Side-chain swaps in a minibinder against dihydrofolate reductase

Target, dihydrofolate reductase: MMSHIVAMDENRVIGKDNGLPWHLPADLAYFKRVTMGHAIVMGRKTFEAIGRPLPGRENIVVTRNRSFRPEGCLVLHSLDEVKQWAAGRNDEEVFIIGGAELFQATMPLADRLYVTKIFASFPGDTFYPPISEQEWEIVSYTQGTIDEKNRYDHAFLIYERKTGRA

Starting minibinder: MKLSEAKKFLMEVLSKGLDDDDTYFQMIEYFLKNGFTETQAFRFATAFYLMKDGDEEEFKNDLYEFLMEFLEENQ

Structure prediction before any mutation:
């Protein structure tokens, strides 16, 4: 089972200058809780932005650079390798965590999207692809709480791919 | 900014026993005051937050190594 997990603003901004244009620790806590004990799959730029393999999770980096071998990670070199690797996982949920190119390439393979929607607009240079209402349905909506430390209105959505459209 | 000063800050803020959210914001404030952009400050604080679930000694070593790379990349 392949899932995306991503936070985005009203315009689908997901990044700026190899980082996040917002501070929202509730989203970071949600990300940790959802992905803990699972495989997380990311592009090289996303790995470099995080800086180190994340503890308690299997870290997979996707890059065409065969010389890139960060300690503590499994490296895959193509979408076909990602498909083959995912197929061997006994229906375990694996998470694509970015960046934009990997989200775009794996969207046809994804079964579920975990989307934190931030109800604001930020400057950004990196975007999530449009989510088609014809292909995806919202199956969970959890309103986030605005407080002293979480200053942006936000919600946690889960989308599942509509069955019978394949 | 000098690595020794930033490392001293990290040692001090981590020793305060604050919750992770408070530490996250103190890191953001520190880097903003030292001439980093918002996205740079958010990136460092995010890395702290996401690394925190490891072994405490390993976590601190990883964070200090990331600090070195972060300062080299952004100076």

All structures and changes in binding are computed predictions, and none has been checked by experiment.

Round 1. Problem: Binder Asp21, in helix 2, rests against target Pro25 and Lys149. What does p.Asp21Glu do? Solution: The variant is predicted to bind far worse, so the parent sequence, the best design so far, stays. Glutamate keeps both contacts and adds a salt bridge to target Lys149, so the contacts do not explain the loss.

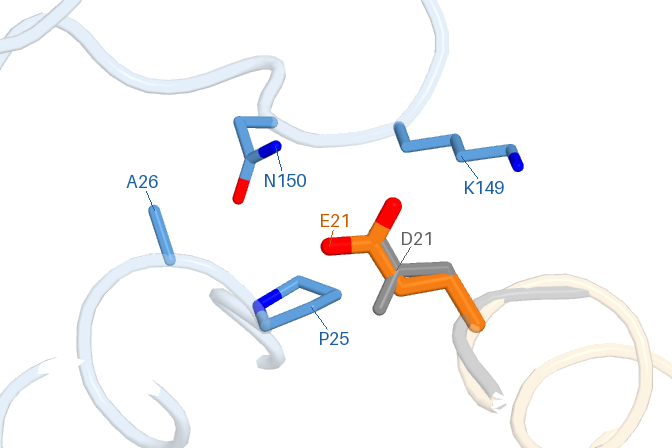
The p.Asp21Glu swap, old side chain gray and new orange, with target Pro25 and Lys149 in blue. Throughout, dashed lines are the polar contacts of just the one model drawn; a bond that most other predictions lack is treated as absent in the text.

Round 2. Problem: Binder Leu50, in helix 3, nestles against target Phe31, Lys32 and Leu54. How does p.Leu50Phe fare? Solution: The modelled interface deteriorates sharply, and the swap is dropped. No reliable pose emerges; the ring may be too bulky for this largely hydrophobic patch.

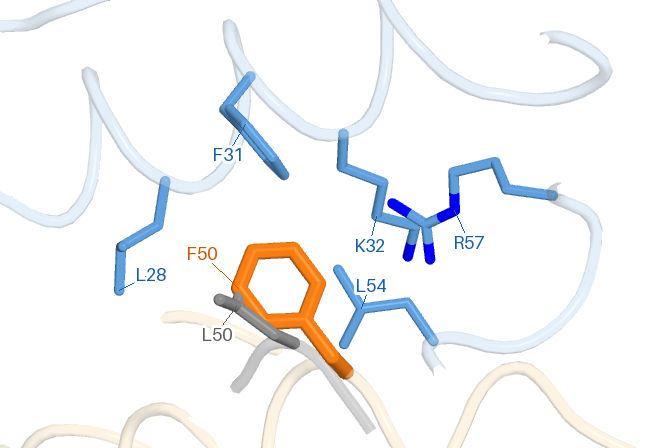
The p.Leu50Phe swap beside target Phe31, Lys32 and Leu54.

Round 3. Problem: Binder Arg43, in helix 3, hydrogen-bonds to the backbone of target Glu48 and Ala49, while binder Phe66, in helix 4, touches target Gly51. What follows from p.Arg43Asp/p.Phe66Tyr? Solution: The pair is predicted to destabilize the complex greatly and is discarded. The binder's placement is uncertain, and neither swap can be blamed alone.

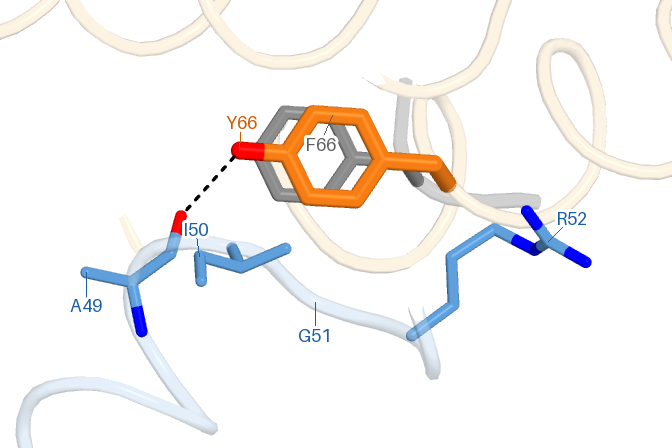
The p.Phe66Tyr swap near target Ala49 and Gly51.

Round 4. Problem: Binder Phe42, in helix 3, lies against target Pro21, Trp22 and His23, and binder Arg43 contacts target Glu48 and Ala49. What does p.Phe42Ala/p.Arg43Gln do? Solution: This design is predicted to bind better and becomes the parent sequence. Binder Ala42 only grazes target Leu20, Trp22 and His23, binder Gln43 touches target Ala49, and binder Glu38 gains a hydrogen bond to target His23. Less bulk may suit this target loop, though the two swaps are not tested separately.

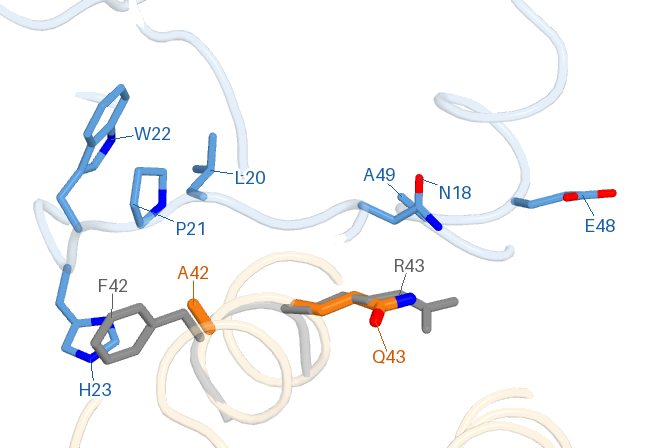
The p.Phe42Ala/p.Arg43Gln swaps with target Trp22, His23 and Ala49.

Round 5. Problem: Binder Ile28, in helix 2, leans on target His23. What is the effect of p.Ile28Lys? Solution: It is predicted to be strongly deleterious, and isoleucine stays. The pose is unreliable, but a charged side chain may be a poor substitute for nonpolar packing here.

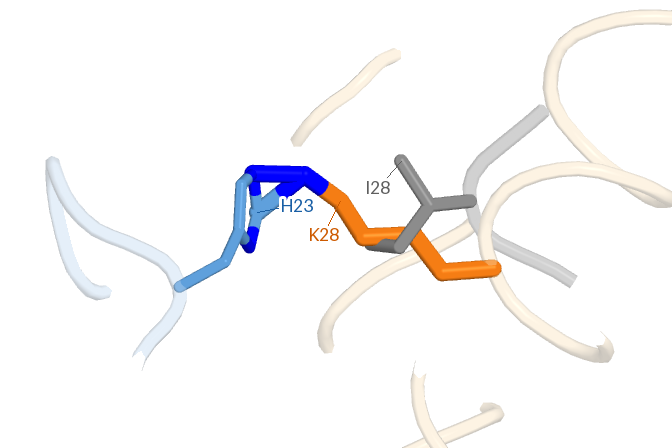
The p.Ile28Lys swap next to target His23.

Round 6. Problem: Binder Gln43 touches target Ala49, and binder Asp53, in a loop, forms a salt bridge with target Lys32 and contacts target Met36. How does p.Gln43Arg/p.Asp53Leu fare? Solution: The variant is expected to be a much weaker binder and is set aside. Its contacts cannot be assigned with confidence. The cost could come from removing the acid, restoring arginine, or both.

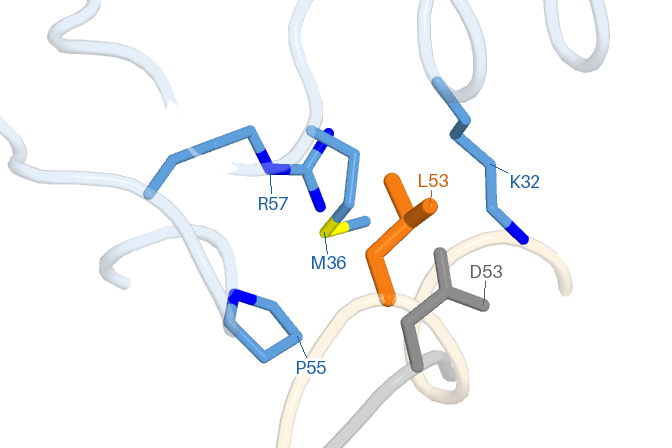
The p.Asp53Leu swap, laid onto the earlier design's pose, near target Lys32 and Met36.

Round 7. Problem: Binder loop residue Asp19 pairs with the charge of target Lys149, and binder Thr46, in helix 3, meets target Leu28. What comes of p.Asp19Glu/p.Thr46Phe? Solution: Far worse binding is predicted, leaving the parent sequence unchanged. No dependable structure results. Crowding by the new ring is plausible, but the longer acid may also matter.

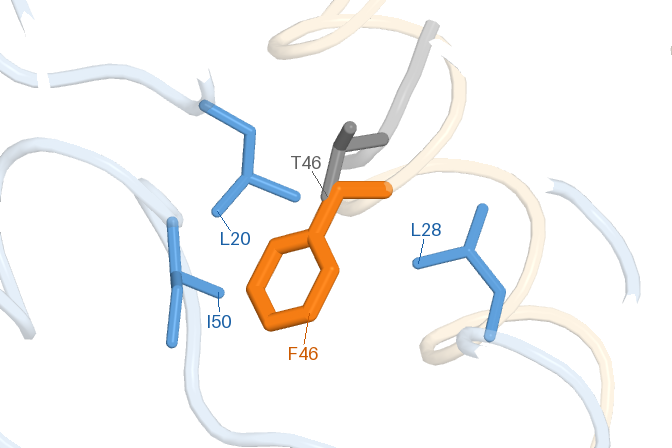
The p.Thr46Phe swap among target Leu20, Leu28 and Ile50.

Round 8. Problem: Binder Ala42 only just reaches target Leu20, Trp22 and His23. What does p.Ala42Ser do? Solution: The modelled interface improves, and serine joins Gln43 in the parent sequence. Binder Ser42 hydrogen-bonds to the backbone of target Leu20, and binder Leu50 gains contact with target Leu28. A hydroxyl probably suits this loop because it offers the backbone a partner with little added bulk.

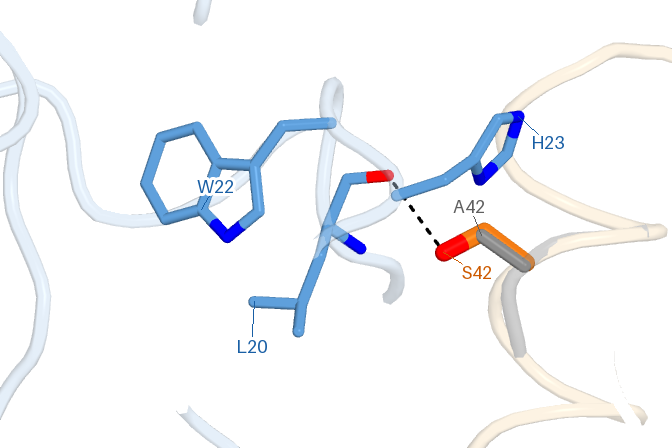
The p.Ala42Ser swap beside target Leu20, Trp22 and His23.

Round 9. Problem: Binder Phe25, in helix 2, contacts target His23, Pro25 and Lys149. Binder Tyr49, in helix 3, covers target Pro25, Leu28, Ala29 and Lys32. How does p.Phe25Tyr/p.Tyr49Ile fare? Solution: The pair is predicted to be highly deleterious and is not kept. Binder Tyr25 adds hydrogen bonds to the backbone of target His23 and Lys149. Binder Ile49 retains a hydrogen bond from its backbone to target Lys32, but its side chain reaches only target Leu28, and binder Gln43 lets go of target Ala49. Lost packing may outweigh the new polar contacts.

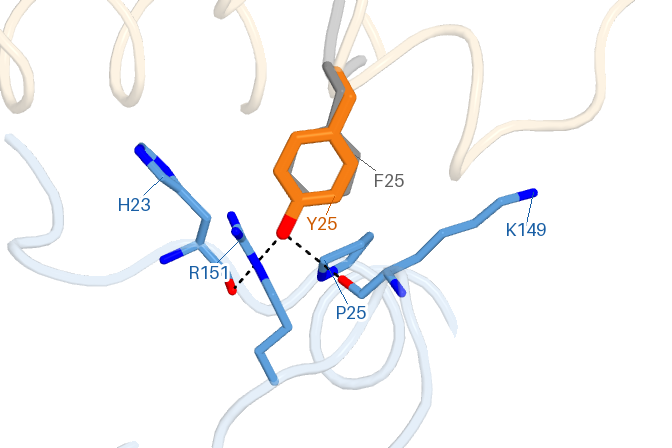
The p.Phe25Tyr swap with target His23, Pro25 and Lys149.

Round 10. Problem: In helix 4, binder Glu65 forms a salt bridge with target Arg52, and binder Phe66 rests on target Gly51. What follows from p.Glu65Asp/p.Phe66Tyr? Solution: The change is predicted to be roughly neutral, so the parent sequence stands. The shorter binder Asp65 scarcely reaches target Arg52, while binder Tyr66 hydrogen-bonds to the backbone of target Ala49 in place of binder Gln43. Binder Asp53 gains a salt bridge to target Arg57. Gains and losses seem to cancel.

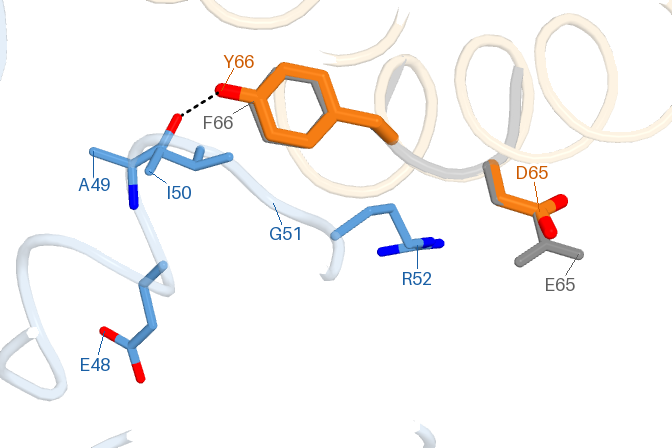
The p.Glu65Asp/p.Phe66Tyr swaps near target Ala49, Gly51 and Arg52.

Round 11. Problem: Binder Tyr49 spans the target helix from Pro25 to Lys32, and binder Phe66 touches target Gly51. What does p.Tyr49Ile/p.Phe66Tyr do? Solution: The modelled interface deteriorates greatly, and both swaps are dropped. Binder Ile49 again loses packing against target Pro25, Ala29 and Lys32, while binder Tyr66 takes over the hydrogen bond to target Ala49. Reduced coverage of the helix probably contributes, although it is not isolated.

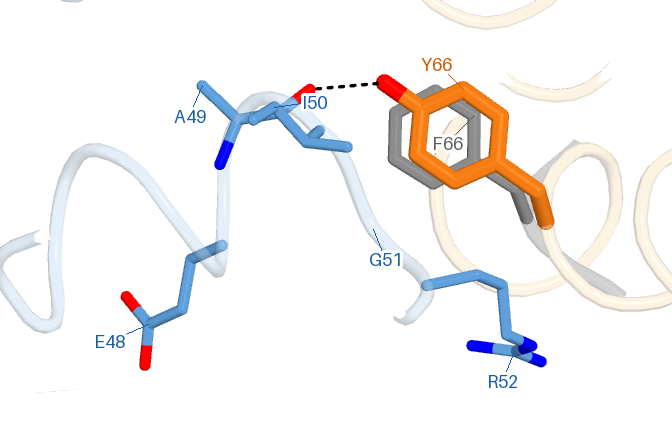
The p.Phe66Tyr swap beside target Ala49, Ile50 and Gly51.

Round 12. Problem: Binder Ile28 meets target His23, and binder Leu50 sits among target Leu28, Phe31, Lys32 and Leu54. What comes of p.Ile28Arg/p.Leu50Val? Solution: A much weaker binder is expected, so the parent sequence remains. With no trustworthy pose, the added charge and the shorter reach of valine are both possible causes.

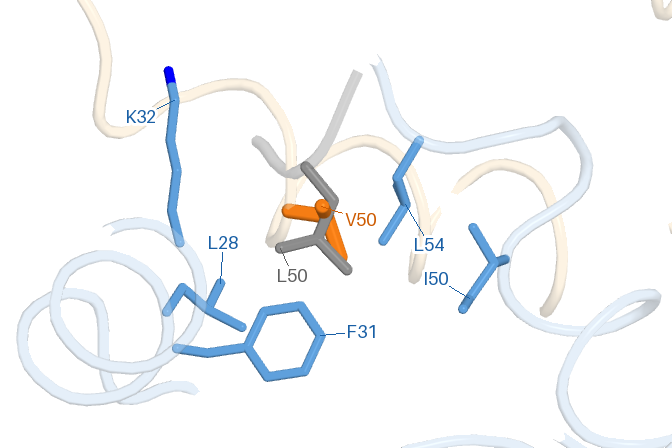
The p.Leu50Val swap among target Leu28, Phe31 and Leu54.

Round 13. Problem: Binder Tyr49 lies along the target helix, and the backbone of binder loop residue Lys52 hydrogen-bonds to target Lys32. How does p.Tyr49Ile/p.Lys52Gln fare? Solution: The variant is predicted to bind about as well as the parent sequence, which is retained. Binder Ile49 loses packing as before, and binder Gln52 only brushes target Lys32, Met36 and Arg57. Elsewhere, binder Asp21 and Tyr24 gain hydrogen bonds, while binder Ser42 loses its hydrogen bond and binder Asp19 its salt bridge. Glutamine may offset the loss of tyrosine, but the contacts do not show how.

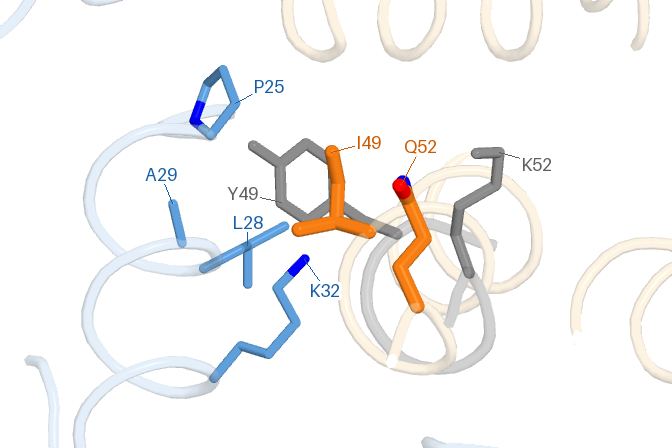
The p.Tyr49Ile/p.Lys52Gln swaps with target Leu28 and Lys32.

Round 14. Problem: Binder Tyr49 contacts target Pro25, Leu28, Ala29 and Lys32. What is the effect of p.Tyr49Leu? Solution: It is predicted to destabilize the complex severely, and tyrosine stays. The binder cannot be placed reliably. Leucine probably covers less of the helix than the broad aromatic ring does.

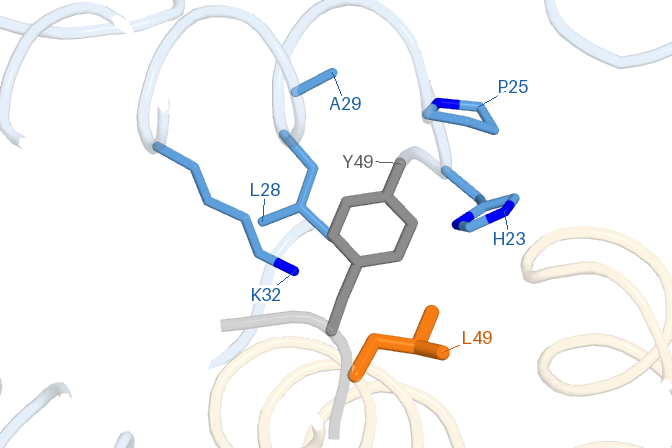
The p.Tyr49Leu swap near target Pro25, Leu28, Ala29 and Lys32.

Round 15. Problem: Binder Phe25 touches target His23, Pro25 and Lys149, and binder Phe66 meets target Gly51. What does p.Phe25Tyr/p.Phe66Tyr do? Solution: Predicted binding is essentially unchanged, and the parent sequence stands. Both rings keep their contacts, and binder Tyr25 and Tyr66 hydrogen-bond to the backbone of target Lys149 and Ala49, respectively. These bonds may merely repay the cost of shedding water. Tolerance of this pair points to p.Tyr49Ile as the likelier liability in rounds 9 and 11.

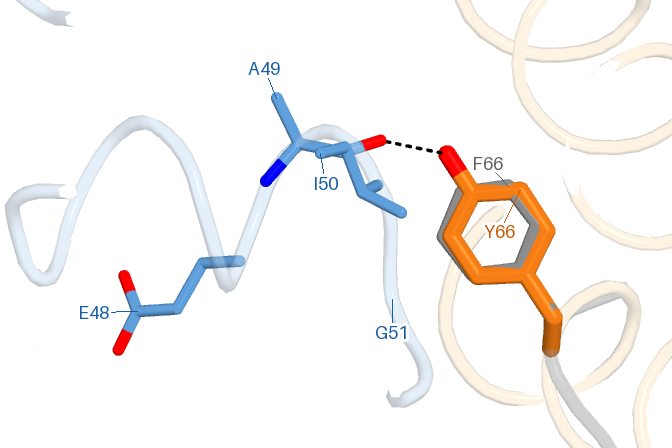
The p.Phe66Tyr swap with target Ala49, Ile50 and Gly51.

The best design carries p.Phe42Ser/p.Arg43Gln and is predicted to bind far better than the starting minibinder.

Final sequence: MKLSEAKKFLMEVLSKGLDDDDTYFQMIEYFLKNGFTETQASQFATAFYLMKDGDEEEFKNDLYEFLMEFLEENQ

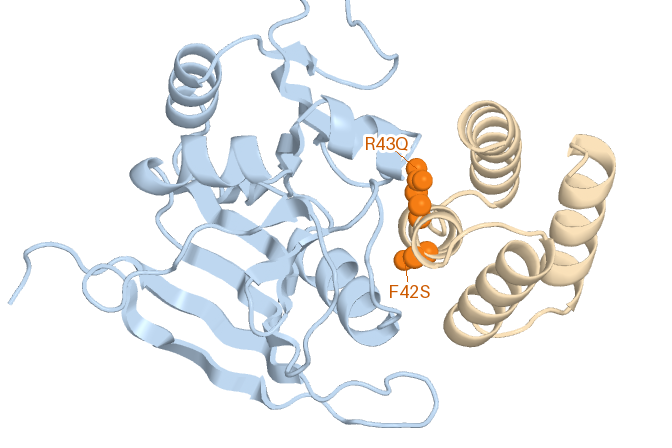
The final complex, with the target pale blue, the binder pale orange and the p.Phe42Ser/p.Arg43Gln side chains as orange spheres.

For this target, the predictions favor a packed core, with binder Tyr49 spread along the target helix and binder Leu50 fitted against target Leu28, Phe31 and Leu54. Around it, they favor a small hydrogen-bonding serine at binder position 42, accompanied by glutamine at 43, and nonpolar binder Ile28 against target His23. Aromatic rings at binder positions 25 and 66 add packing, with no predicted gain from making both tyrosine. Binder Asp19 and Asp22 pair with target Lys149, and binder Glu65 and Glu69 with target Arg52.

On the binder, the predictions disfavor glutamate at 21, positive charge at 28, phenylalanine at 50 and, except for isoleucine alongside Gln52, the aliphatic replacements tried at 49. An extra hydrogen bond or salt bridge does not by itself ensure better predicted binding.